Researcher: What surface does this binder cover, and what are the starting sequences?

Modeller: It is a nanobody covering a patch of strands and loops on a CULT domain-containing protein from Oceanospirillales. All the structures and outcomes here are computed, not measured.

Researcher: I have the sequences, numbered sequentially along each chain rather than by an antibody scheme.

Target: MQAYAYLLKEESEQQLLDKLLPKTHPLLQPDPQQLYLCIHCRQVISDQQQLLAVRGSHEHYRINPAGADFRFLCLKRADGCRIEGPATTEASWFSGHCWQFAHCSHCDAQLGWYFSGEQPHFFGLIKSKLLLELAG

Starting nanobody: QVKLQQSGGGLVQPGGSLRLSCAASESISRFYYAGWYRQAPGNQRELVATIFSNGTTNYADSVKGRFTISRDNAKNTVYLQMNNLEPGDTAVYYCNLREVKGPGSIDDYWGQGTQVTVSS

Modelled complex:
Amino acid sequence: MQAYAYLLKEESEQQLLDKLLPKTHPLLQPDPQQLYLCIHCRQVISDQQQLLAVRGSHEHYRINPAGADFRFLCLKRADGCRIEGPATTEASWFSGHCWQFAHCSHCDAQLGWYFSGEQPHFFGLIKSKLLLELAG
Amino acid sequence: QVKLQQSGGGLVQPGGSLRLSCAASESISRFYYAGWYRQAPGNQRELVATIFSNGTTNYADSVKGRFTISRDNAKNTVYLQMNNLEPGDTAVYYCNLREVKGPGSIDDYWGQGTQVTVSS
Repeated sequence: MQAYAYLLKEESEQQLLDKLLPKTHPLLQPDPQQLYLCIHCRQVISDQQQLLAVRGSHEHYRINPAGADFRFLCLKRADGCRIEGPATTEASWFSGHCWQFAHCSHCDAQLGWYFSGEQPHFFGLIKSKLLLELAG
Repeated sequence: QVKLQQSGGGLVQPGGSLRLSCAASESISRFYYAGWYRQAPGNQRELVATIFSNGTTNYADSVKGRFTISRDNAKNTVYLQMNNLEPGDTAVYYCNLREVKGPGSIDDYWGQGTQVTVSS
């Protein structure tokens, strides 16, 4: 009986009931939020509310001189990232911005870059290195 | 194309010191960072120390306080000073220079490797 488990944990029961109530009435539930997770370790990196239009789009495609291509999302925040190394303007894809490497703060895989200098500042995270997951 | 020539390894007793050198065939001031890696038999290559273009450094926990990475831009050389060596430091050491030509445009250059053996 679920009632016995709830009665044994009053504070947890109230928290659980609050969560269950929004889920049982769709009109009262917040919209699902897409989380961006590191593909390697599944740490939460960012979410859809952080998407930022840069130069008219929150998604960009770039090819480097060696022919490798990158499709990435622009995000104003990515708290699951660690920014590494000195900033450099070398061949920056965004005029007025320098950039640094952005790594997963948990597993240290490179997920993209952090662009700073002129506003806005943003993370460019490679889509193929992220998993999309609906938050509950 | 950058060539890296390593020197300075060898056999040393525990507690001893060695300095590894990595001479580049051209200016090292343009490289984003230089690093030293090591690989013992049966293990993956692991990072030992890095020095970034702005002079900041980073070290593996196992070598902090014993090893010092440095560079001399005038001599185009990166150094690893290794003090208080332990048998666990026995490995082939590789120097690395990383050139960054843009976001996603990275070239790594590696030295030939230098054996360091620490035994009594």

How do they meet?

Modeller: The binder's Y32 in CDR1 and F52 and N54 in CDR2 lie along target residues E84 to P86. CDR3 reaches target N64 and an aromatic cluster of W93, W99, F101 and W113.

Researcher: What does P103I+S105L+I106E do in CDR3?

Modeller: Predicted binding is much weaker, so the starting design remains the current lead. Originally, binder P103 sits among the target's tryptophans, S105 against target N64 and I106 against target F101. The variant has no reliable pose, so contacts cannot show which edit is responsible.

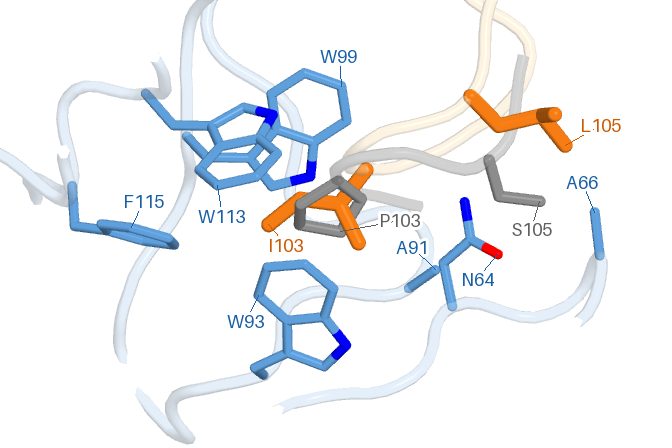
P103I and S105L near target N64, W93, W99 and W113, with old side chains gray, new ones orange and target residues blue. Dashes in these pictures mark polar contacts in a single prediction; the discussion ignores those that don't recur across predictions.

Researcher: And Y33R+F52Q+I106E, one edit in each CDR?

Modeller: The predicted effect is positive, and this becomes the current lead. Binder Y33 has no steady contact, whereas R33 forms salt bridges with target E84 and D108, despite the target's like-charged R82 nearby. Binder Q52 trades some of the old ring's packing for a hydrogen bond to the target's G85 backbone. Binder E106 still rests on target F101 and adds a hydrogen bond to target H103.

The pose shifts, costing binder Y32 its hydrogen bonds to the target backbone but bringing framework Y37 and L47 against target D108. Better polar matching probably helps, though no single edit can take the credit.

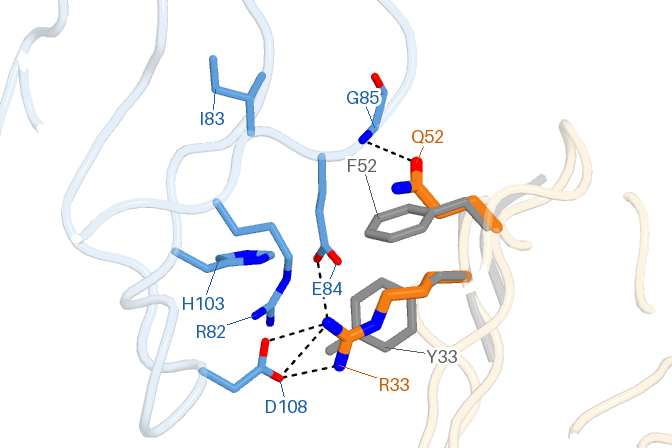
F52Q and Y33R near target R82, E84, G85 and D108, with the old binder laid onto the new pose.

Researcher: How does V100Y+E106R fare?

Modeller: Predicted binding is essentially unchanged, and the current lead stays. In CDR3, Y100 keeps valine's contact with target F101, reaches P86 and hydrogen-bonds to E90. Binder R106 bonds to target H103, as the glutamate does, and to Q110. However, binder G104 and S105 lose their hydrogen bonds, which may cancel the gains.

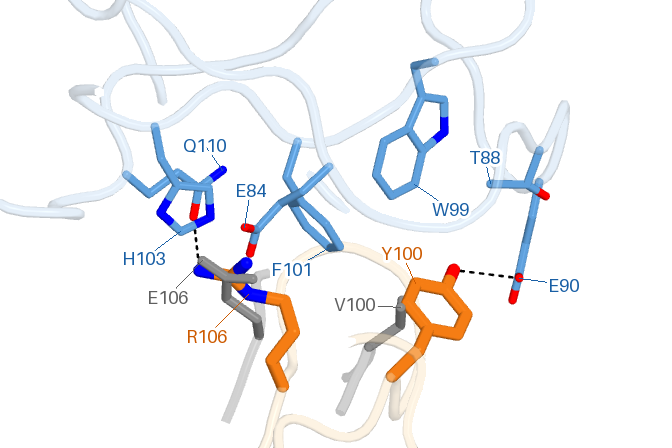
E106R and V100Y beside target E90, F101, H103 and Q110.

Researcher: What about V100G+P103I?

Modeller: Predicted binding is stronger, and both edits carry forward. In the shifted pose, binder P103 lies against target P65, E90 and A91. I103 instead nestles among target A91, W93, W99, W113 and F115, and its backbone hydrogen-bonds to N64. Binder G100 gives up most of valine's contact with target F101. Filling the aromatic pocket with a branched hydrocarbon plausibly outweighs that loss, although glycine's flexibility may contribute too.

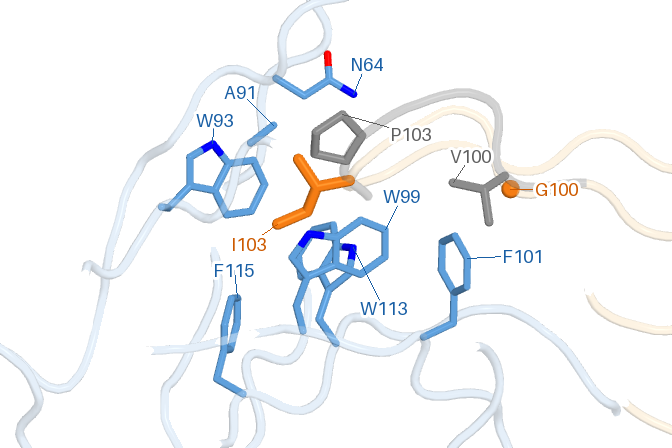
P103I and V100G with target N64, W93, W99, F101, W113 and F115.

Researcher: What happens with Q52H+G100S?

Modeller: It has a large negative predicted effect, so the current lead holds. Binder H52 hydrogen-bonds to target E84 in place of glutamine's bond to the G85 backbone. Binder S100 gains contact with target F101, while binder N58 leaves target R82. These modest exchanges do not clearly explain the size of the drop.

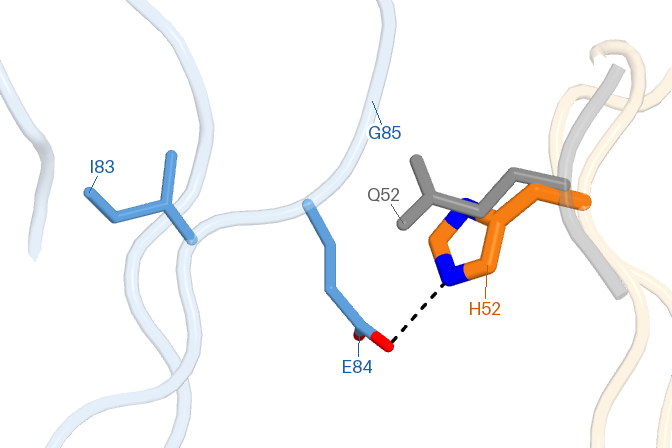
Q52H beside target I83, E84 and G85.

Researcher: And G104I alone?

Modeller: Predicted binding becomes much weaker, and the edit is dropped. Binder G104 only grazes the target, but I104 takes over target W93, W99 and W113, while binder I103 loses them and moves toward target P65. The neighbouring isoleucines appear to compete for one pocket.

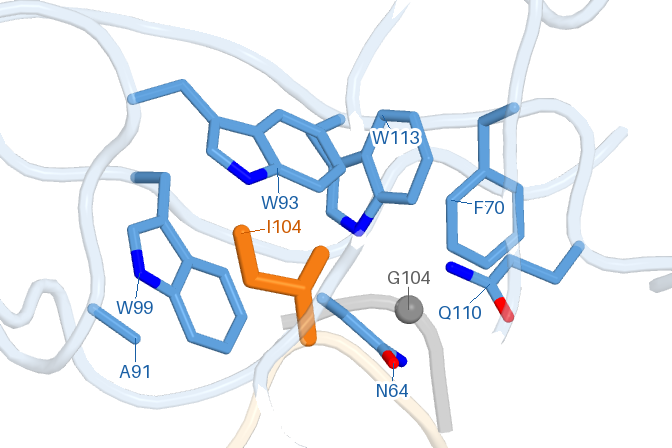
G104I with target W93, W99 and W113.

Researcher: What does N58Q+R98Y+G104I give?

Modeller: A strongly negative predicted effect, leaving the current lead in place. The edits replace binder N58, which touches target R82, and binder R98, which forms a salt bridge with target D108. The variant cannot be placed confidently, so its contacts are unknown, but G104I alone could account for the result.

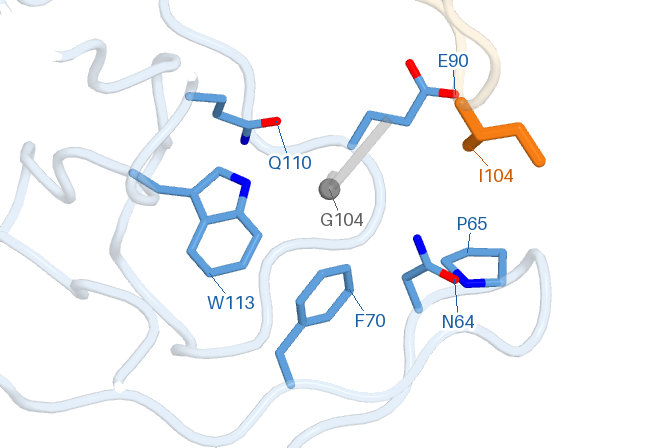
G104I near target N64, F70, Q110 and W113, with the variant laid onto the earlier design's pose.

Researcher: How about Y32T+N58G+G102V?

Modeller: Binding is predicted to be far weaker, and none of these is kept. Binder Y32 spreads its ring over target E84, G85, P86 and F101, whereas T32 makes no lasting contact. Binder G58 lets go of target R82, V102 only skims the surface as glycine does, and Q52 loses its hold. Losing that CDR1 and CDR2 support likely outweighs the backbone hydrogen bonds gained in CDR3.

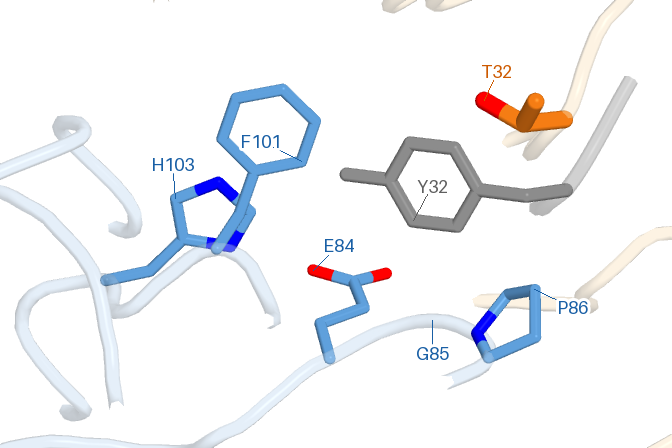
Y32T beside target E84, G85, P86 and F101.

Researcher: And I103V+G104E?

Modeller: The predicted effect is strongly negative, so the current lead stands. The shorter binder V103 keeps target A91, W93 and W99 but no longer packs against W113 or F115. Binder E104 gains contact with target F70 and hydrogen bonds to N64 and Q110. A less filled pocket, a charge beside it or the loss of glycine's flexibility could each be the cost.

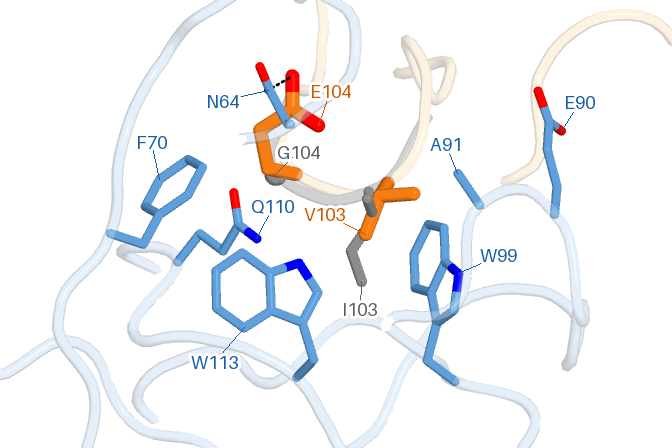
I103V and G104E near target N64, F70, W99, Q110 and W113.

Researcher: What comes of G100F+G102W+I103Y?

Modeller: Predicted binding stays about level, and the edits are not adopted. Binder Y103 leaves the pocket for target N64, P65 and A66. Where the glycines make little contact, binder F100 covers target P86, T88, W99 and F101, and binder W102 covers target P65, E90 and A91. Broader surface packing may compensate for the vacated pocket.

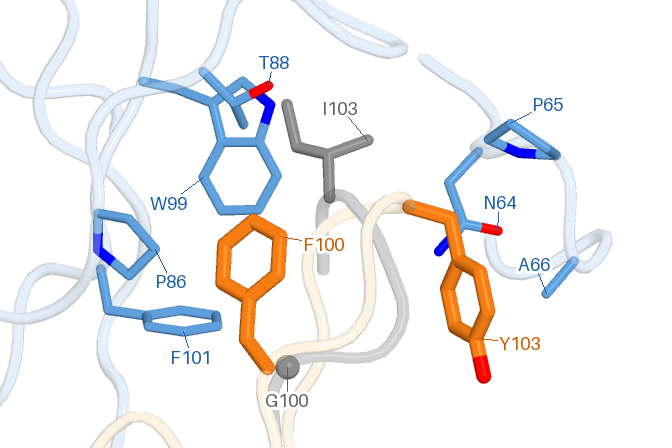
I103Y and G100F with target N64, P65, A66, P86, W99 and F101.

Researcher: What does S105L do by itself?

Modeller: It makes predicted binding stronger and joins the current lead. Binder S105 only brushes target N64 and F101, while L105 settles against target F70, a suitable partner for a nonpolar side chain. Hydrogen bonds also appear from binder Y32, R98 and G104 to target H103, D108 and Q110, respectively, suggesting a closer fit overall. The current lead now contains every edit from the first variant, so their effect evidently depends on the surrounding sequence.

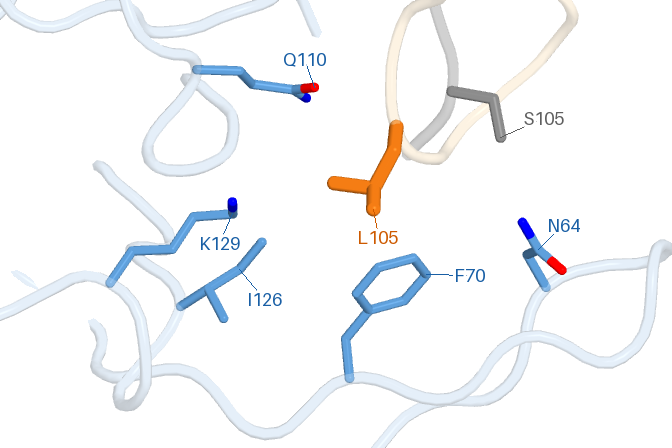
S105L near target N64, F70 and Q110.

Researcher: How does R98F+E106R compare?

Modeller: Predicted binding is much weaker, so neither edit stays. Binder R98 pairs with target D108, and binder E106 lies across target F101, H103 and Q110. No dependable pose shows what replaces those contacts. E106R also appears in an earlier neutral variant, so the charge reversal cannot simply be blamed.

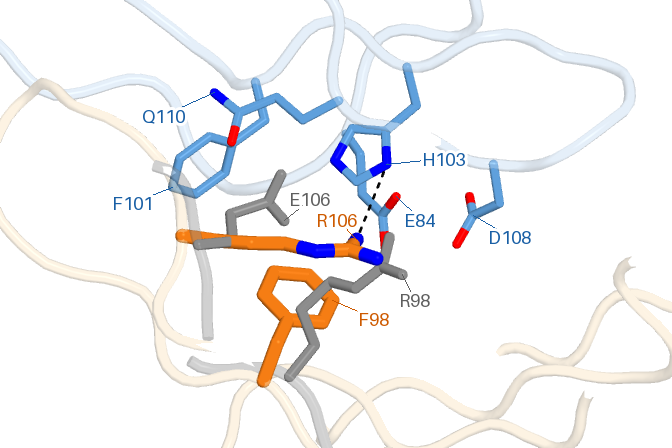
E106R and R98F with target F101, H103, D108 and Q110.

Researcher: And Q52F+G100A+I103P?

Modeller: The predicted effect is large and negative, and the current lead is retained. These edits remove the glutamine that bonds to target G85 and the isoleucine that fills the pocket, and add a methyl group at binder position 100. Either loss could matter, but the variant's placement is too uncertain to tell.

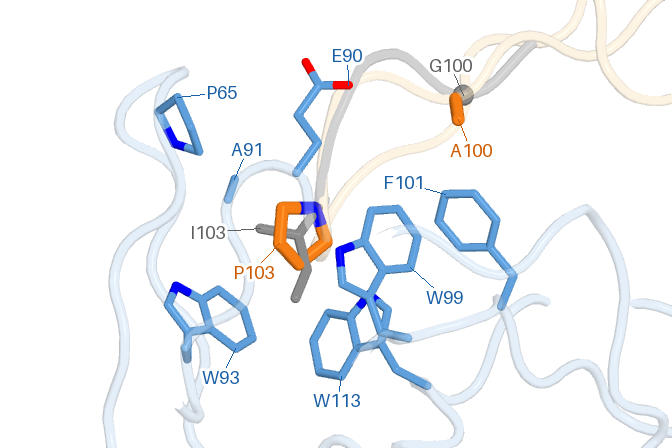
I103P and G100A near target A91, W93, W99, F101 and W113.

Researcher: What about Q52F+N58R+G100I?

Modeller: Far weaker predicted binding rules this variant out. Binder F52 lacks the bond to target G85. Binder R58 gains a salt bridge with target E84 but sits against the positive R82, and binder I100 adds packing on target F101. The pose shifts, pulling binder Y32 off target E84 to P86, which may be the main cost.

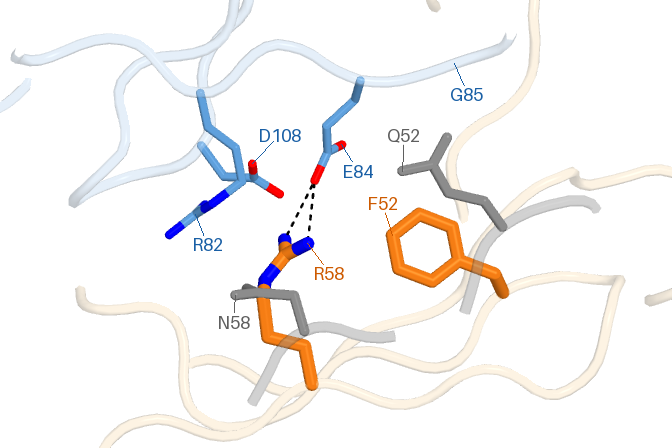
N58R and Q52F beside target R82, E84 and G85.

Researcher: What does R98K+D108S do in the binder's CDR3?

Modeller: The predicted effect is positive, making this the current lead. Binder K98 rests against target H103, giving up arginine's salt bridge and hydrogen bond to target D108, and binder N58 loses target R82. The binder's own residue 108 has no steady contact before or after. The contacts do not explain the gain, though removing a negative charge might suit this acidic part of the target.

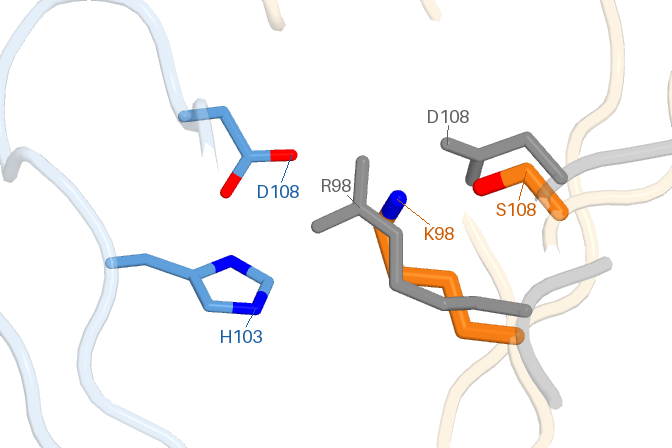
The binder's R98K and D108S with target H103 and D108.

Researcher: And G102R+G104E?

Modeller: Predicted binding is much weaker, and the current lead stays. Binder R102, like glycine, hardly meets the target. Binder E104 gains a hydrogen bond to target N64 but loses the backbone bond to Q110, and binder E106 stops packing against target H103. As with the other replacements of G104, a side chain there may disturb how the loop sits.

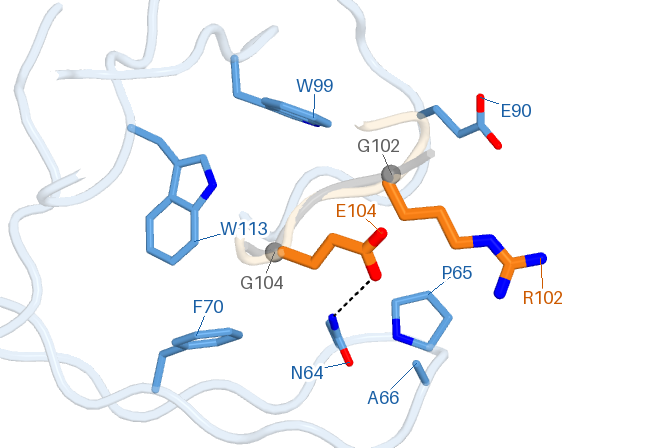
G104E and G102R near target N64, F70, W99 and W113.

Researcher: Which design comes out best overall?

Modeller: The one carrying Y33R+F52Q+R98K+V100G+P103I+S105L+I106E+D108S. Its predicted binding is much stronger than the starting design's, and its interface is modelled with confidence.

Final nanobody: QVKLQQSGGGLVQPGGSLRLSCAASESISRFYRAGWYRQAPGNQRELVATIQSNGTTNYADSVKGRFTISRDNAKNTVYLQMNNLEPGDTAVYYCNLKEGKGIGLEDSYWGQGTQVTVSS

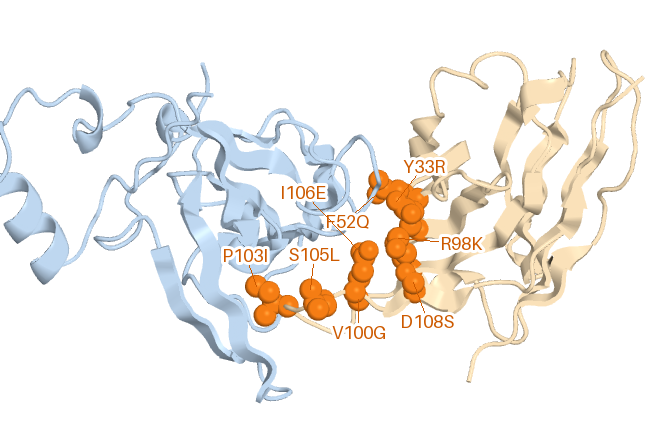
The whole final complex, with the target pale blue, the binder pale orange and side chains that differ from the start as orange spheres.

Researcher: So what does this target want from a binder?

Modeller: The predictions favor a hydrophobic CDR3 anchor with polar support. Binder I103 fills the tryptophan pocket, G104 offers backbone hydrogen bonds, and L105 covers target F70, the only gain traced to a single edit. Binder E106 supplies a long polar side chain that bonds to target H103, with binder K98 alongside.

Elsewhere, they favor an aromatic binder Y32 over target E84 to P86, a hydrogen-bonding Q52 beside the target's G85 backbone, and a positive R33 between target E84 and D108, backed by framework Y37 and L47.

They argue against a bulky side chain at binder position 104 and, on the evidence of combined edits, against shrinking Y32 or I103 or replacing Q52. Extra aromatic bulk in CDR3 brings no net predicted gain, and new contacts seem to offer little when they displace existing anchors.